# Mutating a nanobody against a reverse transcriptase zinc-binding domain-containing protein

The site posed a problem of mixed chemistry. Its mostly helical surface placed leucines, valine and aromatic rings beside acidic and basic side chains, so a binder had to cover nonpolar patches without stranding the polar groups around them. The target was a reverse transcriptase zinc-binding domain-containing protein from Paniceae, possibly a single domain of it, and the binder was a 122-residue nanobody.

Target sequence: MLLYSMSVQVGDGKQTLFWTDRWIEGRSIAEIAPCLLQAVGPRIRKKRTVYEGLQDRKWVKDITGALMVQVLLDYLNIWDKLEMITLDDVAPDRVKVGYHQRQSLNLNH

Starting nanobody: QVQLQESGGGLVQPGGSLTLSCAASGYPVSSHTTGWFRQAPGKENEGVAAIAKRGGKTTYADSVKGRFTISRDNAKDTVYLRMNSLKPEDTAIYYCASSDLGYYSSYTDYYWGQGTQVTVSS

Co-folded model of the target and the binder:
Amino acid sequence: MLLYSMSVQVGDGKQTLFWTDRWIEGRSIAEIAPCLLQAVGPRIRKKRTVYEGLQDRKWVKDITGALMVQVLLDYLNIWDKLEMITLDDVAPDRVKVGYHQRQSLNLNH
Amino acid sequence: QVQLQESGGGLVQPGGSLTLSCAASGYPVSSHTTGWFRQAPGKENEGVAAIAKRGGKTTYADSVKGRFTISRDNAKDTVYLRMNSLKPEDTAIYYCASSDLGYYSSYTDYYWGQGTQVTVSS
């Protein structure tokens, strides 16, 4: 079975939503860190660009909800992922279309 | 098979200290982010502290900052929570938890152990 997905290749990060778009290796924060997302207000989720979020790590200040352990774990995992990201000021963000076969052997432990 | 086992809980007087241990098996402890949460009767689970897999960045709940320290010994596959200046409000079952981001799946897996009781009373 082939599945289609849309993701973003980030350039300057100014047209990509930090919290909800699939910009982290083809996945969104909503997909890889759902508990962290629940600690971010819905208005911020819909407005924060990748550019804004990475400036002085503003994304950290977006986290205002209750700090369950899953939120703390998700936070540190995302921090590690983002540590190596550098934006390209002269490149626009680009939408990528991909498709996948269903992975029958990549089920959780 | 990821397994976590907490130890080091007990009864302690206010102002006292305890160190909790979280022994990891089935994986190198440095490959997961590890943290502690606690559950007191009638209260929601509260995240206490966490330590990142690489680089050792830590984070703490405001309620324990300055009193608790999380650390990791990669050679022993063990994460520690050193608790100082304990208060009656710290009384809870303490659990360690770990996670790694799934690179090839849609889900982040979370694991936790059976818990160890900490009781702070005179």

All structures and effects were computed, and none was confirmed by experiment. Residues were numbered sequentially along each chain, not by an antibody scheme. At each step, a script mutated the best nanobody so far, called the incumbent.

## 1. A97F/S105Y

The binder was altered by A97F/S105Y, and its predicted grip was greatly loosened. In CDR3, A97 had rested against target V69, while S105 had only grazed target R27. The variant could not be placed reliably. Either new ring may have been too bulky, and the starting design remained the incumbent.

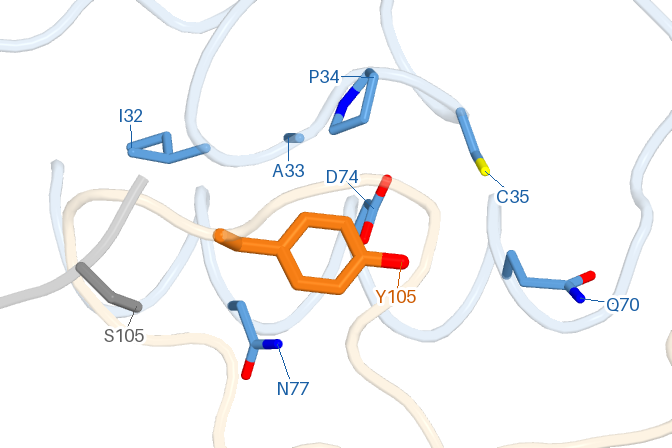
S105Y overlaid on the earlier pose near target I32, P34 and D74, with the old side chain gray, the new one orange and target residues blue. In every panel, a dashed line is a polar contact in that particular model; only those that persist from model to model count as bonds in the text.

## 2. T33A/G55S

The predicted effect of T33A/G55S on affinity was beneficial. In CDR1, T33 had packed against target L73 and L76 and hydrogen-bonded to N77; alanine kept only light contact with L73 and N77. In CDR2, G55 had lacked a steady partner, whereas serine bonded to target D80 through both backbone and side chain. Binder R54 also gained packing against D80. A hydroxyl suits a carboxylate, so these bonds plausibly outweighed the losses, although neither mutation was tested alone. Both were carried forward.

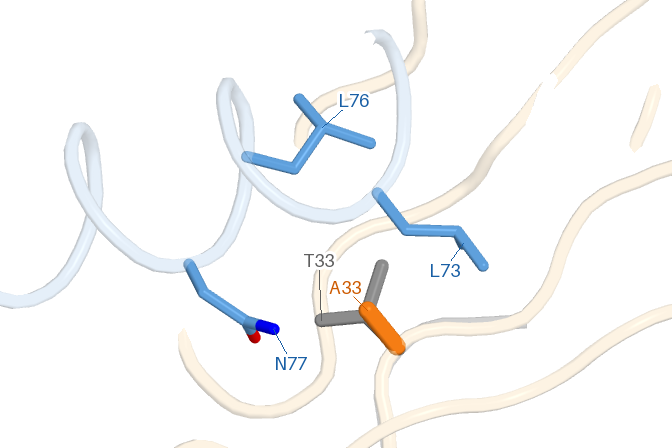
T33A beside target L73, L76 and N77.

## 3. S55R/Y103F

The S55R/Y103F variant was predicted to bind worse than the incumbent. R55 exchanged the serine's bonds to target D80 for a salt bridge with E83. In CDR3, Y103 had just brushed target R27, whereas phenylalanine bonded to it through the backbone and packed against I24, E25, I32 and K81. However, binder R54 lost its backbone bond and packing with D80, and binder K57 lost target Y75. Disruption around D80 probably cost more than the additions returned, and the variant was discarded.

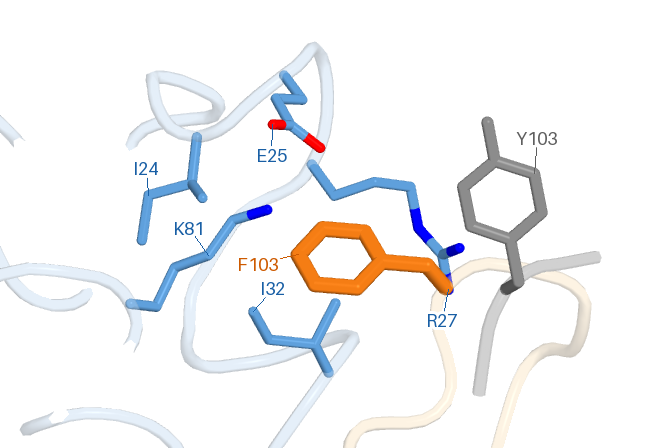
Y103F among target I24, E25, R27, I32 and K81.

## 4. R54T/G102D

Introducing R54T/G102D weakened the modelled grip, so the incumbent stood. T54 kept the backbone bond and packing at target D80 but lost the arginine's salt bridge with E83. In CDR3, G102 had bonded to target R27 through its backbone; aspartate hardly reached that residue and formed no salt bridge despite the opposite charge. Either loss could have been responsible.

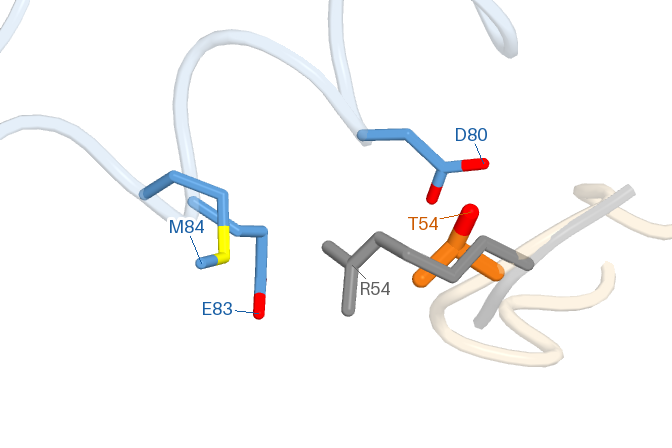
R54T near target D80, E83 and M84.

## 5. K57D/S106D

For K57D/S106D, the expected effect on affinity was strongly detrimental. K57 in CDR2 had lain against target Y75, L76 and W79, and S106 in CDR3 had grazed target E31. No dependable pose emerged, and the variant was dropped. Aspartate lacks the long aliphatic stem with which lysine can cover aromatic rings, and the second aspartate may have been repelled by E31.

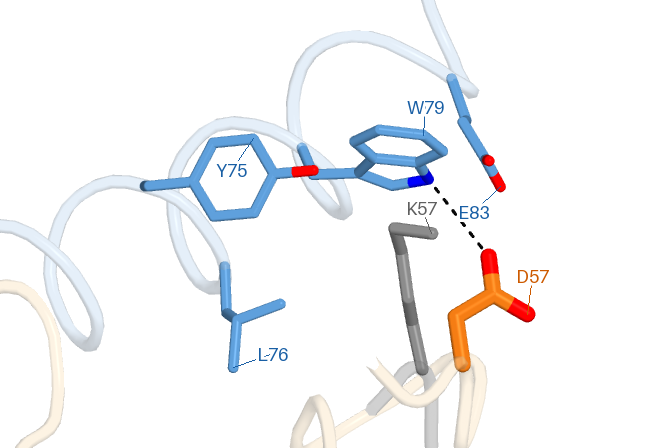
K57D with target Y75, L76, W79 and E83.

## 6. P28A/R54Y

Binding of P28A/R54Y was predicted to be about equivalent to that of the incumbent, which was retained. Position 28 in CDR1 had no steady target contact as either residue. Y54 preserved the backbone bond and packing at target D80 while giving up the E83 salt bridge. That bridge therefore appeared dispensable, shifting suspicion in step 4 toward G102D or the shortness of threonine.

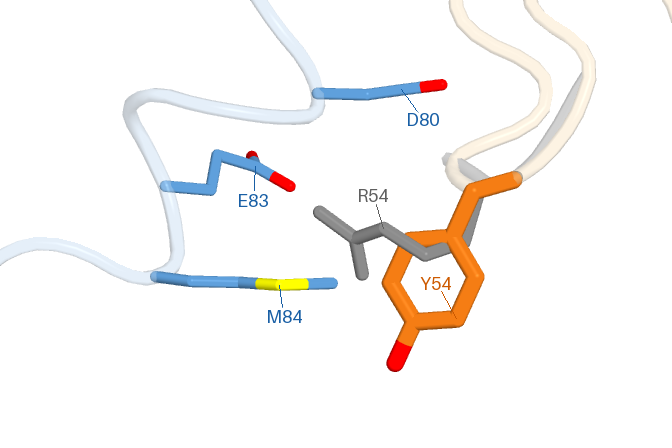
R54Y near target D80, E83 and M84.

## 7. S105T/Y107D

With S105T/Y107D, the binder's predicted grip tightened. T105 touched target R27 as lightly as serine had, and D107 lost the tyrosine's faint contact with target E31. Elsewhere in CDR3, Y104 gained a backbone bond to R27, while S99 lost a side-chain bond to target N77. These contacts did not clearly explain the gain, which may have come from a change in loop shape. Both mutations joined the incumbent.

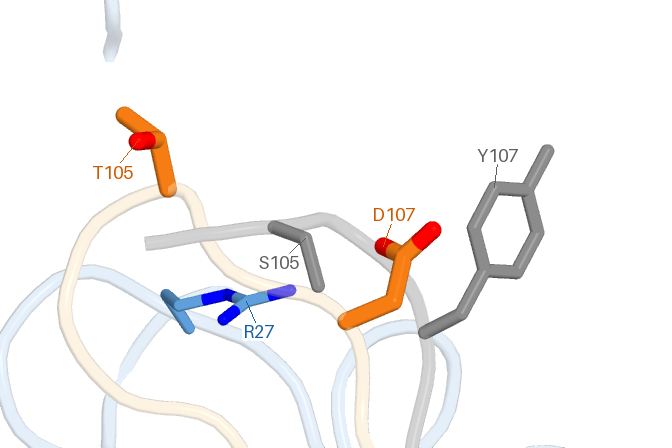
S105T and Y107D with target R27.

## 8. K57D/Y110R

The computed effect of K57D/Y110R on affinity was severely detrimental. Besides the K57 packing on target Y75, L76 and W79, the mutations removed a CDR3 tyrosine that had lain against target C35, Q70 and D74 and hydrogen-bonded to D74. The variant had no reliable pose and was discarded. Because K57D had featured in a similar result at step 5, the contribution of Y110R remained unknown.

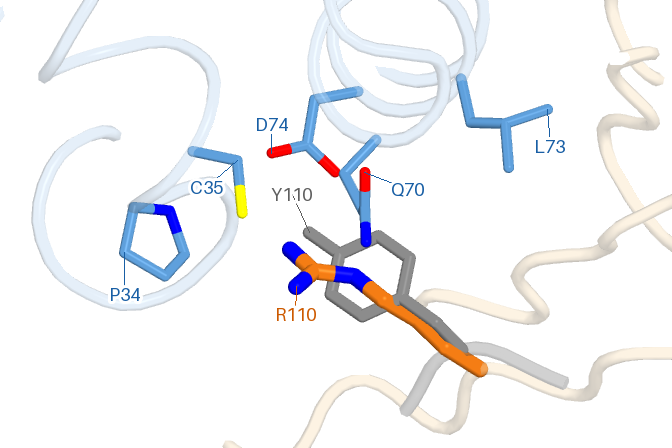
Y110R overlaid on the earlier pose near target C35, Q70 and D74.

## 9. S99R/D100F

The S99R/D100F variant was predicted to bind far worse and was set aside. In CDR3, S99 had packed against target L73 and bonded to N77 through its backbone, while D100 had skimmed N77. The new complex could not be modelled with confidence. Two large side chains so close to the target helix may have crowded it.

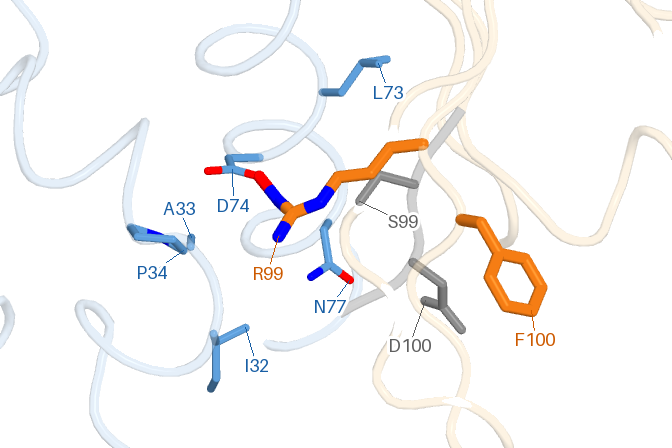
S99R and D100F with target L73, D74 and N77.

## 10. K57P/T108N

The mutations K57P/T108N sharply loosened the predicted grip, leaving the incumbent unchanged. K57 had covered target Y75, L76 and W79, and T108 in CDR3 had hydrogen-bonded to the backbone of target I32. No trustworthy pose was found. Proline, like aspartate, lacks lysine's reach, which suggested a shared cause with steps 5 and 8, though it may also have distorted CDR2 and T108N could have contributed.

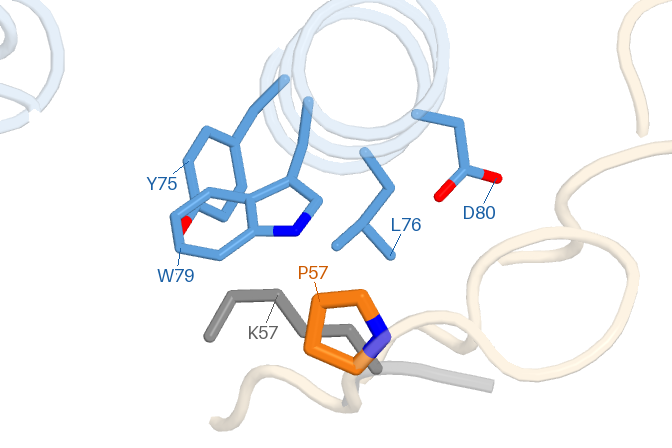
K57P overlaid on the earlier pose near target Y75, L76 and W79.

## 11. Y103W/S106N

Essentially no effect on affinity was expected from Y103W/S106N. Where tyrosine had grazed target R27, W103 bonded to it through the backbone and packed against I24, R27, I32 and K81. N106 replaced the serine's backbone bond to R27 with a side-chain bond. Meanwhile, binder L101 lost target K81, and binder Y104 lost its bond to R27. The loop seemed merely to have redistributed its contacts, and the incumbent was kept.

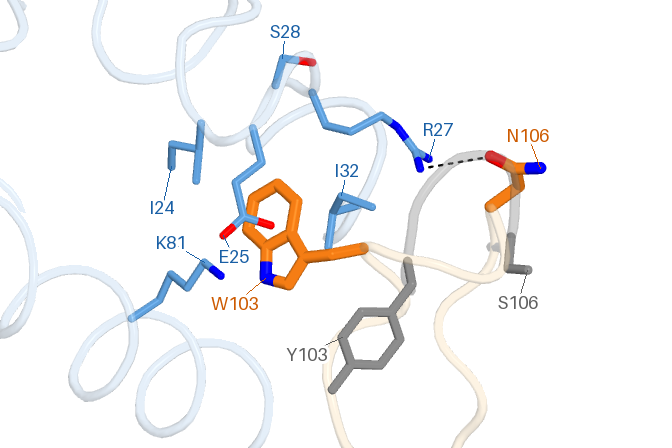
Y103W and S106N near target I24, R27, I32 and K81.

## 12. Y104M/T105M

The Y104M/T105M variant was modelled as binding about as well as the incumbent and was not adopted. M104 retained the backbone bond to target R27, an interaction that needs no aromatic ring. M105 lost the threonine's marginal contact with R27. Neither original side chain appeared essential.

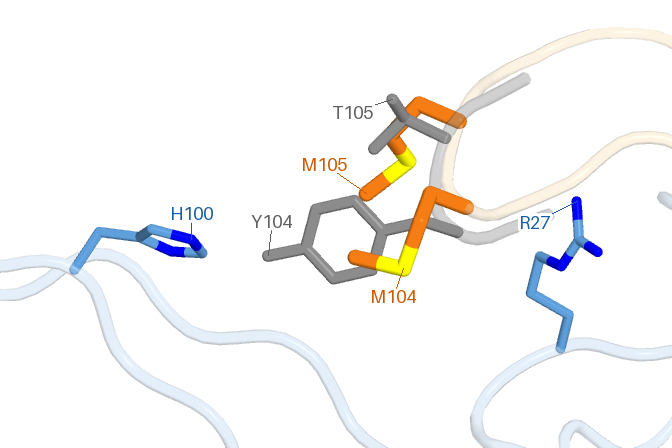
Y104M and T105M with target R27 and H100.

## 13. L101V/D107S

L101V/D107S left the predicted grip much as it was, and the incumbent stayed. In CDR3, L101 had packed against target I32, N77, I78 and K81; the shorter valine kept only I32 and N77. S107 brushed target E31, where aspartate had made no steady contact. Binder S99 switched its N77 bond from backbone to side chain, and Y104 lost its bond to target R27. A smaller nonpolar residue thus seemed adequate at 101, and a charge unnecessary at 107.

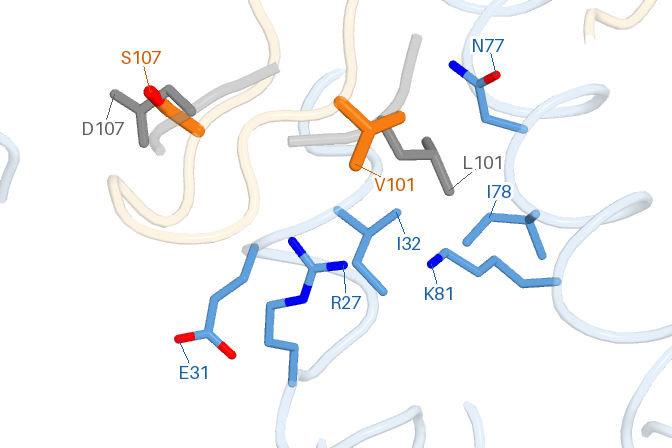
L101V and D107S near target E31, I32, N77, I78 and K81.

## 14. A97M/G102D

The predicted effect of A97M/G102D on affinity was detrimental, and the pair was rejected. M97 extended the alanine's packing from target V69 to Q70 and L73, while D102 lost the glycine's light contact with target R27. Binder L101 lost target I78, binder Y110 lost packing on target D74, and S99 again switched its N77 bond to the side chain. As in steps 1 and 4, enlarging position 97 or replacing G102 may have displaced CDR3.

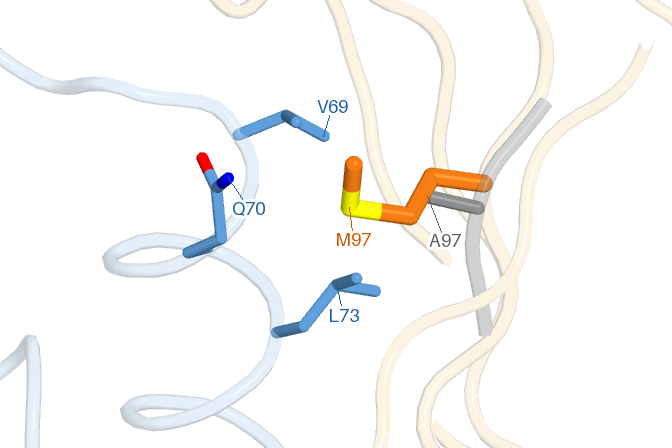
A97M against target V69, Q70 and L73.

## 15. R54F/T108R

Binding of R54F/T108R was predicted to be worse, so neither mutation was kept. F54 retained its backbone bond and packing at target D80 but lost the arginine's bond to the D80 backbone. R108 still bonded to the backbone of target I32, adding packing on P34 and D74 and a salt bridge with D74. The binder gained further contacts from F37, K53 and S99. However, framework G47 lost its backbone pairing with target L67, and T59 in CDR2 lost target Y75 and L76, suggesting an unfavorable shift of the whole binder.

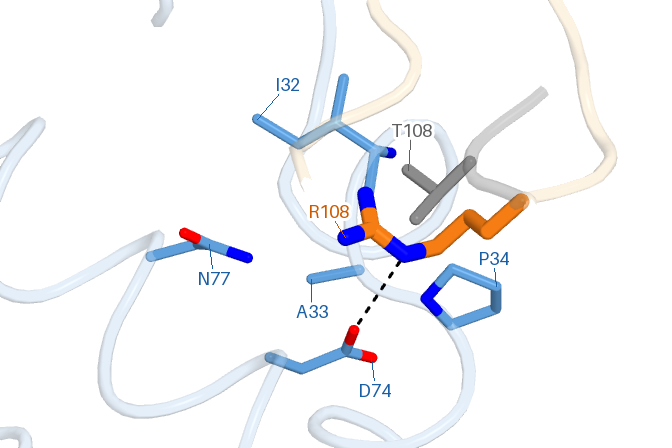
T108R near target I32, P34 and D74.

## 16. I51V/Y104T

Applying I51V/Y104T loosened the modelled grip, and the incumbent held. Position 51 in CDR2 only grazed target L76 as either residue, while T104 lost the backbone bond to target R27. Binder F37 gained target L72 and L73, and K53 bonded to target D80, but binder G47, T59 and A97 lost target L67, Y75 and V69, respectively. Since the R27 bond had been lost without net cost in steps 11 and 13, these wider changes were the likelier cause.

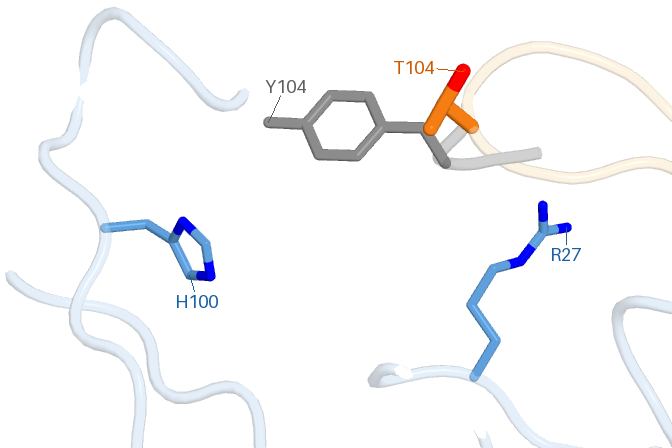
Y104T with target R27 and H100.

## 17. A52V/Y104L

The expected effect of A52V/Y104L on affinity was strongly detrimental. A52 in CDR2 had sat against target L76, and Y104 had bonded to target R27 through its backbone. The variant could not be positioned reliably and was discarded. A branched valine may not have fitted against L76, although position 104 had also given mixed results, so leucine could not be excluded as the cause.

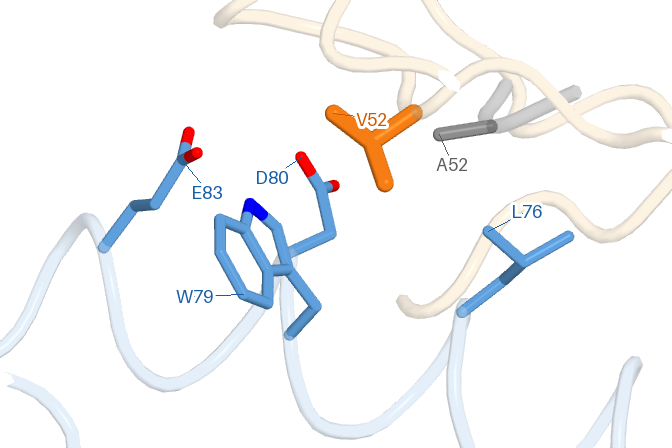
A52V with target L76, W79, D80 and E83.

## What the predictions favored

The best design came from step 7 and carried T33A/G55S/S105T/Y107D. It was predicted to bind far better than the starting nanobody, with moderate confidence in the modelled interface.

Final nanobody: QVQLQESGGGLVQPGGSLTLSCAASGYPVSSHATGWFRQAPGKENEGVAAIAKRSGKTTYADSVKGRFTISRDNAKDTVYLRMNSLKPEDTAIYYCASSDLGYYTSDTDYYWGQGTQVTVSS

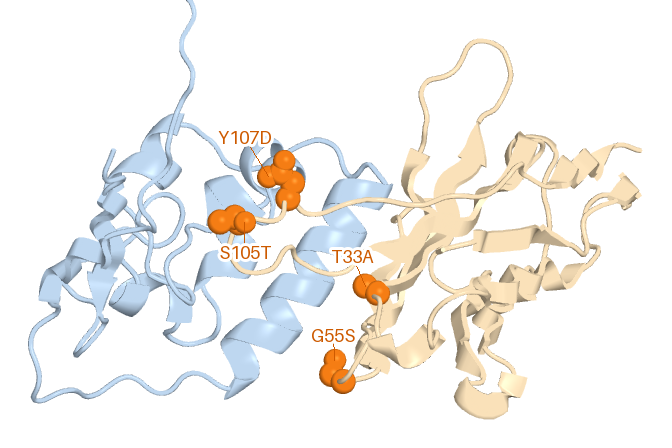
The final complex, with the target pale blue, the binder pale orange and the side chains that differ from the start as orange spheres.

Because mutations came in pairs, individual preferences remained inferences. Along the target helix from V69 to W79, the predictions favored small binder residues at 33, 52, 97 and 99, with the long stem of K57 across target Y75, L76 and W79. Binder F37, A50 and T59 completed this packing, and the G47 backbone paired with target L67. At target D80, they favored a small hydrogen-bond donor at binder position 55, supported by the backbone of position 54, which accepted arginine or tyrosine.

In CDR3, the favored arrangement had a nonpolar residue at 101 against target I32, the T108 hydroxyl at the I32 backbone, and the Y110 ring and hydroxyl at target D74. Positions 103 to 107 tolerated several substitutions, and their bonds to target R27 came mostly from the backbone.

The predictions argued against shortening K57, adding bulk close to the helix, or putting aspartate at 102. New salt bridges and extra packing brought no predicted gain when they came at the expense of the binder's contacts with target L67, Y75 or D80.